# Fitting a minibinder to a BsuPI domain protein

The chemical problem at this site is its mixed surface. Leucine, isoleucine, proline and tyrosine lie among polar and charged residues, spread over strands and loops. A binder has to cover the greasy parts while compensating any polar groups it takes away from water.

The target is an intracellular proteinase inhibitor BsuPI domain-containing protein from Verrucomicrobiota, possibly just one domain of it: MQRLLKHAHMKIRTALVLALFVTSSALAQSPSPARSFFSRILHPFGRSSHKAPKYHDSRLRGLLLELEVPGGAVRLSEVRQLHVKARLVNLGAYPVSLDFPTSQRIDIQLLNANGQVLNRWSENRAFGEEQGTLLVNPHEQILYDETIATRELQPAKVYTVEVFYPKYPELRARQKFMTAP

The starting design is a 64-residue minibinder: MEEPVTLRDEHGAEIRLGDPDDLRRPEDLRQLLARLEQYRESNPEAYRLYAGRIQAALARLEAA

Predicted structure:
Amino acid sequence: MQRLLKHAHMKIRTALVLALFVTSSALAQSPSPARSFFSRILHPFGRSSHKAPKYHDSRLRGLLLELEVPGGAVRLSEVRQLHVKARLVNLGAYPVSLDFPTSQRIDIQLLNANGQVLNRWSENRAFGEEQGTLLVNPHEQILYDETIATRELQPAKVYTVEVFYPKYPELRARQKFMTAP
Amino acid sequence: MEEPVTLRDEHGAEIRLGDPDDLRRPEDLRQLLARLEQYRESNPEAYRLYAGRIQAALARLEAA
């Protein structure tokens, strides 16, 4: 999502007024430039309405997790680390507080077409045992910019990248991508 | 109009802080200011700027 817009950057209401604006559907499926993932809603067919999902866990009300990977088919000879960007935003009117038992917040995984996990971002990492709280105020954004190794991937295949919070499993996002021949 | 204040937490995530005027209750603003203290040493410029915005928002809310 474009960072939440205030008066100067035109708000969600302004984006709704422009809802008739045509958006290329190729941007929704193809890899996109990093800026277009967070750009204004000027193309109603490219990005869906930015509404928070309904969660069974009521503590998550108002939160939206989005992710972005680079545009285009991934050429494995050139890309040894897939760049993954994620954004957690609070679209609600009230602060959301999430508690964590360790220093870990997110995890990232790559899945094949059968849904098997090929690689997990956290596998080679150590997390401290300190408990913590993540507070997300209205319109606040938490941005992650991470990489995950591509060495288990094969050319000319479809994969899924998934970002999620292990402590809050409904808070997750997925994106399909392709590897070049 | 004002650029979002950003800071980086100790886990590496970039936090783009919200507009304190979106908080409707003085209690929430005071709690936000108290919680901002954890970033004072690691993000001193962001702390100074955002604390000022919180205090201005408190002043506007109490004047209404």

All structures and outcomes here are computed by a structural model, so they are plausible but experimentally untested. Each trial is compared with the parent, the best design so far, and edits always refer to binder residues.

## The binder's helices and second strand

Trial 1, D28V+Y50N, is predicted to bind worse. It removes a charge from helix 1 and an aromatic ring from helix 2. Neither the starting design nor this variant docks reliably, so there are no trustworthy contacts to explain the difference.

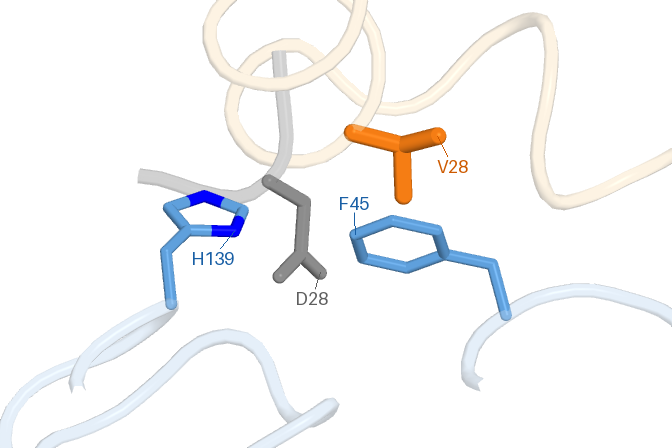
D28V near target F45 and H139, with the old side chain gray, the new one orange and target residues blue, as in all the close-ups. Dashes in these pictures mark polar contacts in a single prediction; the discussion ignores those that don't recur across predictions.

In trial 2, I15T is predicted to destabilize the complex. Threonine keeps the beta branching that suits strand 2 but is smaller and more polar. Lost hydrophobic surface is a possible cause, though the binder's placement is uncertain both before and after.

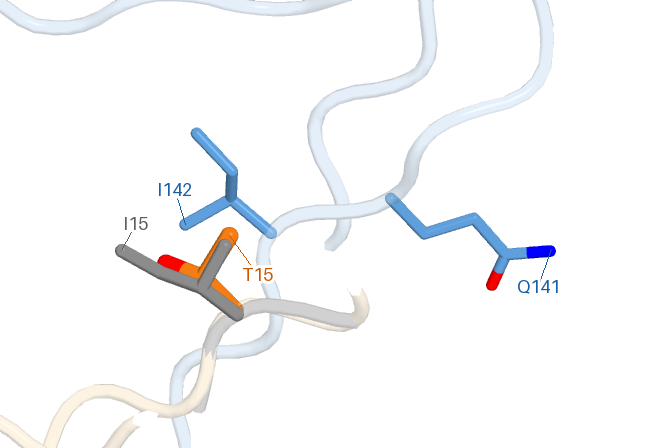
I15T with target Q141 and I142.

Trial 3 makes N43Q, which is predicted to bind better and becomes the parent. The binder now has a credible docking position, yet Q43, in a loop, makes no lasting contact with the target. The contacts do not explain why one extra methylene helps.

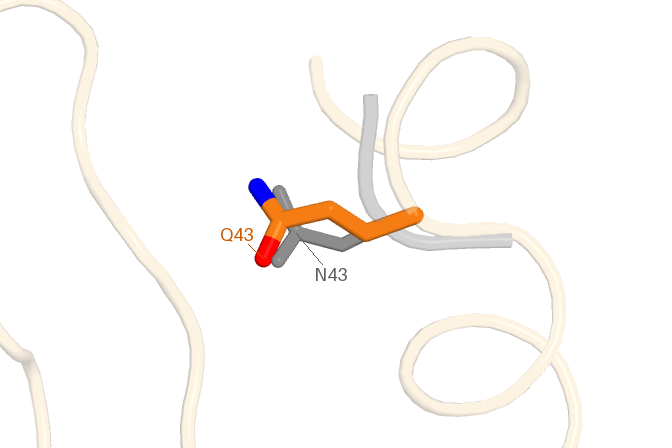
N43Q, with no target residue close enough to draw.

## The target strand around Q141 and its neighbouring loops

R16D, in trial 4, is predicted to destabilize the complex severely. In the parent, R16 on strand 2 forms a backbone-to-backbone hydrogen bond with target Q141 and lies against Q141 and L143. The variant has no dependable binding mode. Aspartate is short, a poor strand former and oppositely charged, so it probably sacrifices side-chain packing and disturbs the strand pairing too.

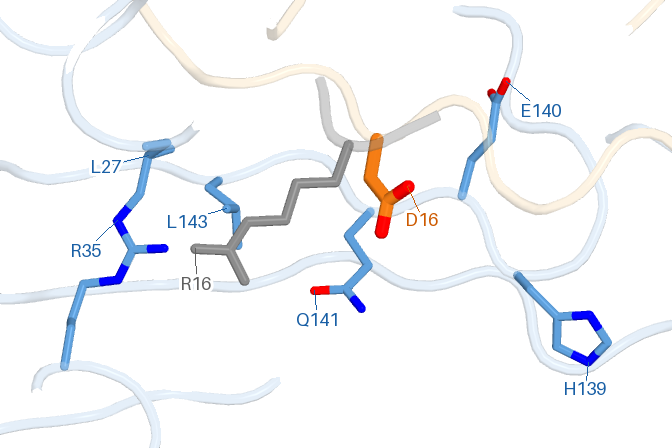
R16D with target residues including E140, Q141 and L143.

Trial 5 combines L17I+L32E+R35A, and predicted binding is much worse. Before the edits, binder L17 grazes target E140, L32 grazes N137, and R35 rests on L135. Afterwards the model cannot place the binder reliably. Truncating R35 removes the most substantial of these contacts, but the new branching at 17 or the new charge at 32 could also be responsible.

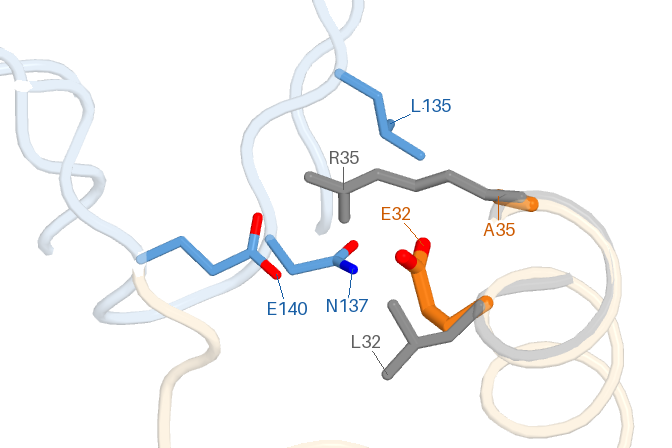
L32E and R35A with target L135, N137 and E140.

With G18V+D22H+L23M, trial 6 is also predicted to bind far worse. All three lie in one binder loop, where G18 brushes target P138 and E140, D22 hydrogen-bonds to H139, and L23 sits against P95 and P138. No clear docking survives. Valine restricts the backbone, histidine replaces a carboxylate and methionine is floppier than leucine, and any of these might spoil the loop's fit.

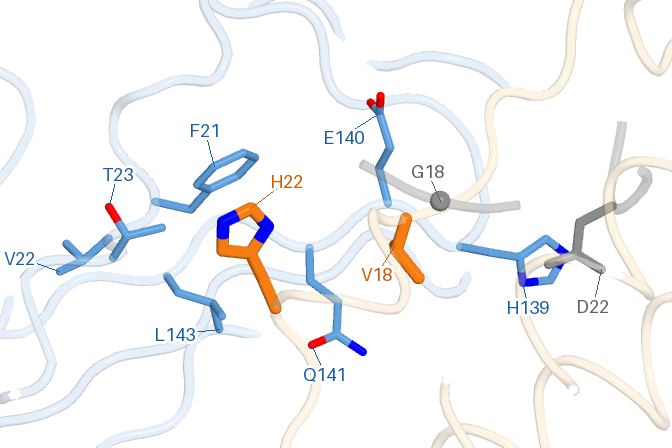
G18V and D22H with target residues including H139, E140 and Q141.

Trial 7 tries I15Y, with a large predicted loss of stability for the complex. Binder I15 nestles against target I142, whereas the tyrosine variant has no well-defined position. Taken with I15T, this suggests that the spot favors an aliphatic side chain of about isoleucine's size.

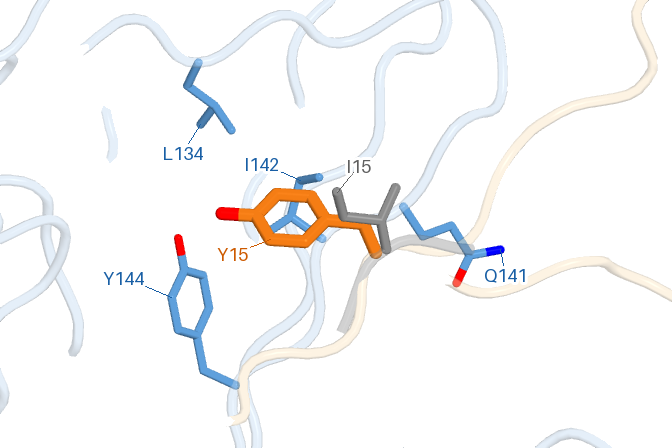
I15Y with target L134, Q141, I142 and Y144.

E3V+D28E+R35Y, trial 8, is predicted to bind much worse. Binder E3 has no persistent target contact, while D28 leans on target P95 and R35 on L135. The variant's docking is unresolved. A longer acid or a rigid ring may fit poorly on this face of helix 1, but the edits cannot be separated.

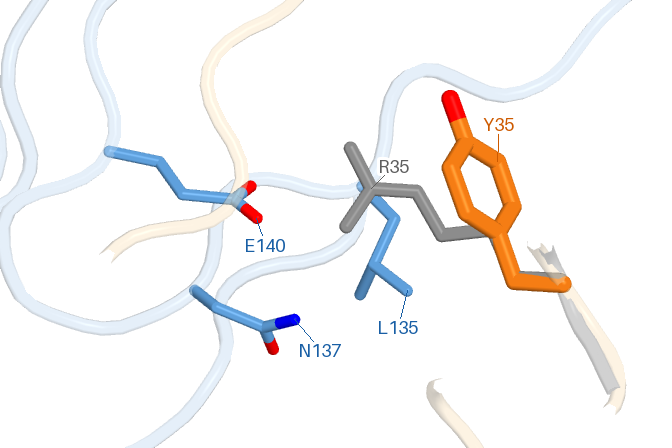
R35Y with target L135, N137 and E140.

## Around target L143

Trial 9, E3Q+E14W, is predicted to stabilize the complex greatly, and it becomes the parent. Position 3 still makes no sustained contact. Like E14, W14 hydrogen-bonds through its backbone to target L143 and lies against that residue, but its ring also reaches target L27 and A34. The binder shifts, bringing its Q31 onto target L135 and taking its R16 off L143. Extra hydrophobic burial is a tempting explanation, although removing two negative charges could matter as well.

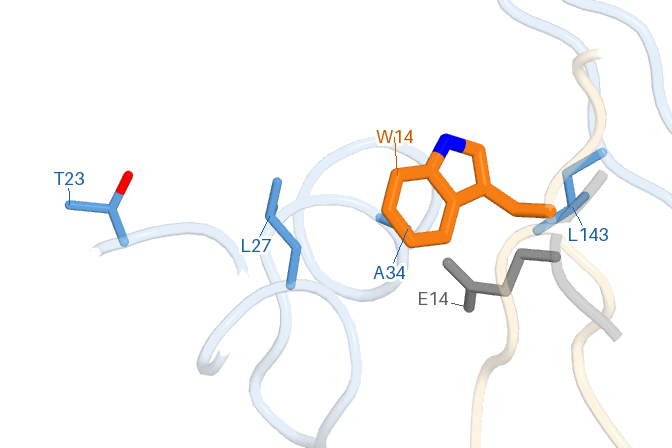
E14W with target T23, L27, A34 and L143.

In trial 10, W14E+L32G+L61R is predicted to bind better still and is carried forward. Restoring E14 gives up target L27 and A34 but keeps the backbone bond and side-chain contact with L143. Binder L32 had skimmed target N137 and E140, and G32 skims L135 instead. Position 61, in helix 2, has no consistent contact either way.

The binder moves again, returning its R16 to target L143 and setting its R24 against Y94. Tryptophan is evidently dispensable in this background. Glycine may let helix 1 settle differently, but no single edit can take the credit.

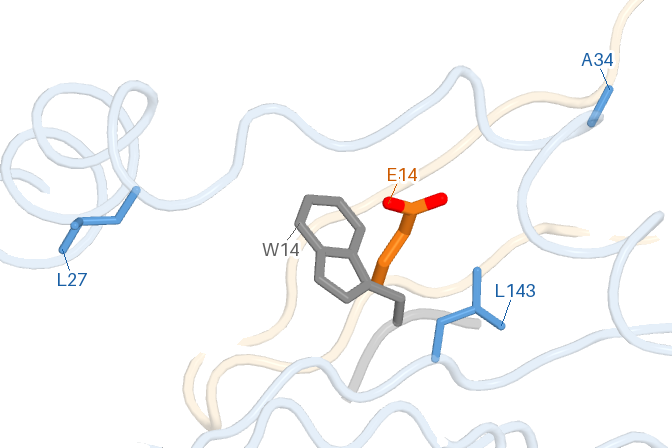
W14E with target L27, A34 and L143.

## The interface from target S103 to E140

Trial 11 introduces H11N and leaves predicted binding about the same, so the parent stays. Binder H11 hydrogen-bonds to the backbone of target S103 and to R105, and presses against both. N11 keeps only the bond to S103. The ring's additional contacts therefore seem to contribute little.

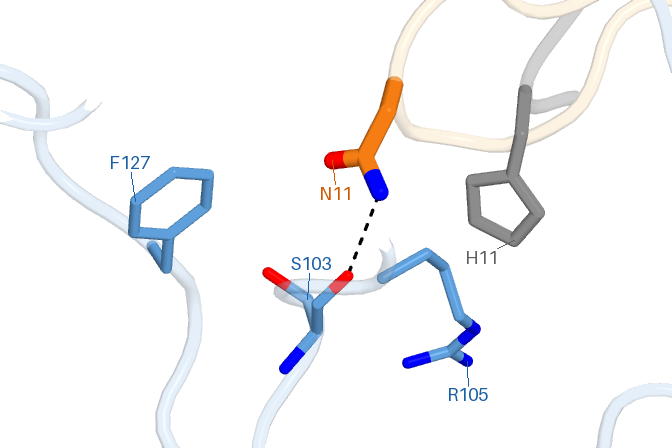
H11N with target S103, R105 and F127.

For L17Y+Q31A in trial 12, the prediction is a strongly destabilized complex. Binder L17 only just reaches target E140, and Q31 lies against L135. The variant lacks a reliable placement. Alanine would cover less of L135, and tyrosine might crowd the loop after strand 2, so either edit could be the cause.

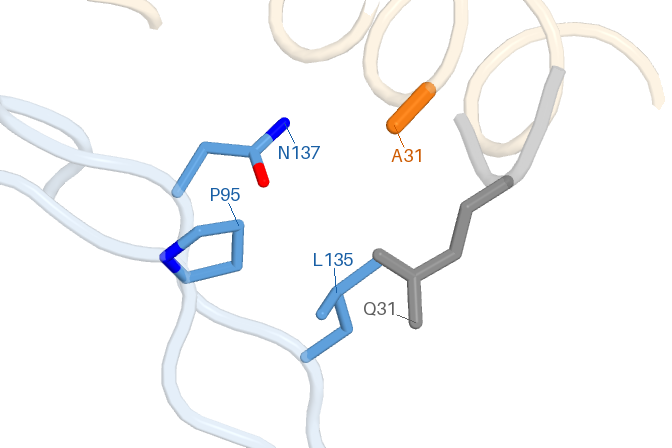
Q31A with target P95, L135 and N137.

E41D, trial 13, makes no appreciable difference to predicted binding and is not kept. Neither acid holds a contact with the target, which fits the indifference to shortening this helix 1 side chain.

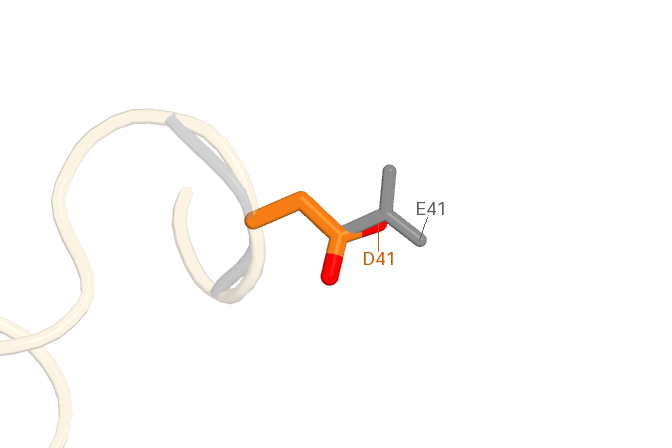
E41D, with no target residue within drawing range.

Trial 14 pairs E10P+G18Q and is predicted to bind far worse. Position 10 stays out of steady contact. Binder G18 has a backbone hydrogen bond to target E140, which Q18 trades for contact with H139. As the binder shifts, its H11 meets target E130 and its R25 meets Y94, but the H11 bond to S103, the D22 bond to H139 and the L23 contact with N137 disappear. Both variants that replace G18 fare badly, hinting that the loop needs glycine, though proline could also distort the turn before strand 2.

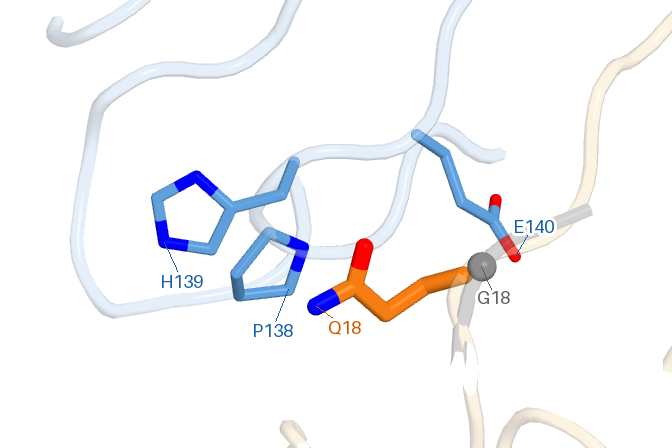
G18Q with target P138, H139 and E140.

In trial 15, E14Q+D22Y+Y50R is predicted to destabilize the complex substantially. Q14 preserves the interactions of E14 with target L143. Binder R50 forms a salt bridge with target E140, which Y50 hardly reached, while Y22 lies against H139 without the hydrogen bond D22 made. The binder shifts, losing its G18 bond to E140 and its R24 contact with Y94. The new salt bridge apparently cannot make up for the loosened loop.

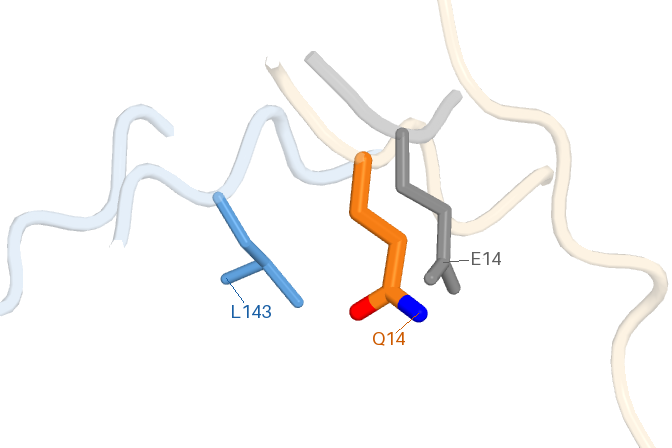
E14Q with target L143.

Trial 16, G32Y+R35W, is predicted to bind much worse. In the parent, G32 sits just within reach of target L135. Binder R35 lies against L135, hydrogen-bonds to its backbone and forms a salt bridge with E140. The variant has no convincing docked position. Tryptophan cannot supply that charge, and two large rings a helical turn apart may crowd the surface.

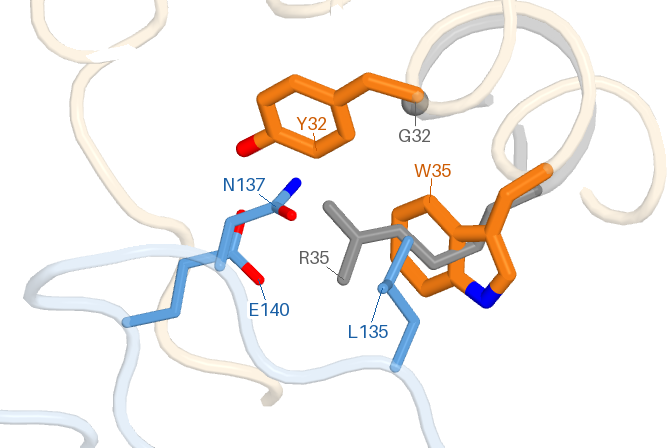
R35W and G32Y with target L135, N137 and E140.

## What this target wants from a binder

The best design comes from trial 10 and carries E3Q+L32G+N43Q+L61R relative to the start. It is predicted to bind far better, with a well-defined interface. None of these four residues makes a substantial target contact, so their benefit is probably indirect.

Its sequence is: MEQPVTLRDEHGAEIRLGDPDDLRRPEDLRQGLARLEQYRESQPEAYRLYAGRIQAALARREAA

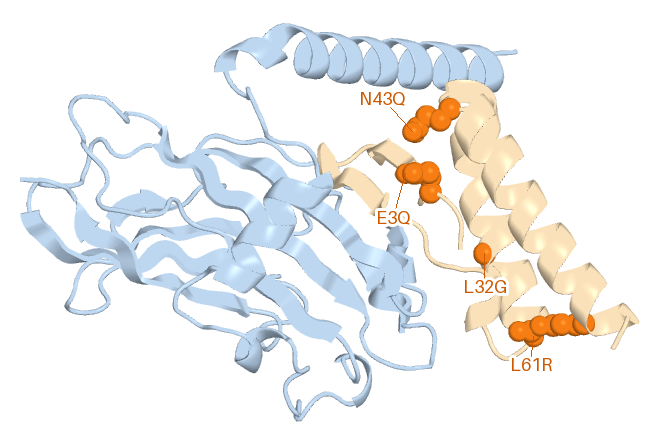
The whole complex, with the target pale blue, the binder pale orange and side chains that differ from the start as orange spheres.

The predictions favor a binder strand paired with the target's, with backbone hydrogen bonds from position 14 to target L143 and from 16 to Q141. Position 14 keeps its bond as glutamate, glutamine or tryptophan. Position 15 favors isoleucine against target I142, position 16 favors the long arginine over aspartate, and A13 sits against target Y144.

In the following loop, the favored arrangement has G18 bonded to target E140, D22 accepting a hydrogen bond at H139, a hydrophobic L23 against P95, N137 and P138, and R24 on Y94. Helix 1 adds D28 against target P95, Q31 on L135, a tiny residue at 32, and R35 spanning L135 and E140. Support for these choices is less direct, since they were changed only in combinations or not at all. At position 11, either histidine or asparagine can reach the backbone of target S103.

The predictions argue against threonine or tyrosine at 15 and aspartate at 16, and more tentatively against replacing G18, D22 or R35. A new contact is unlikely to pay if it displaces the hydrogen bonds that hold the binder's loop against the target.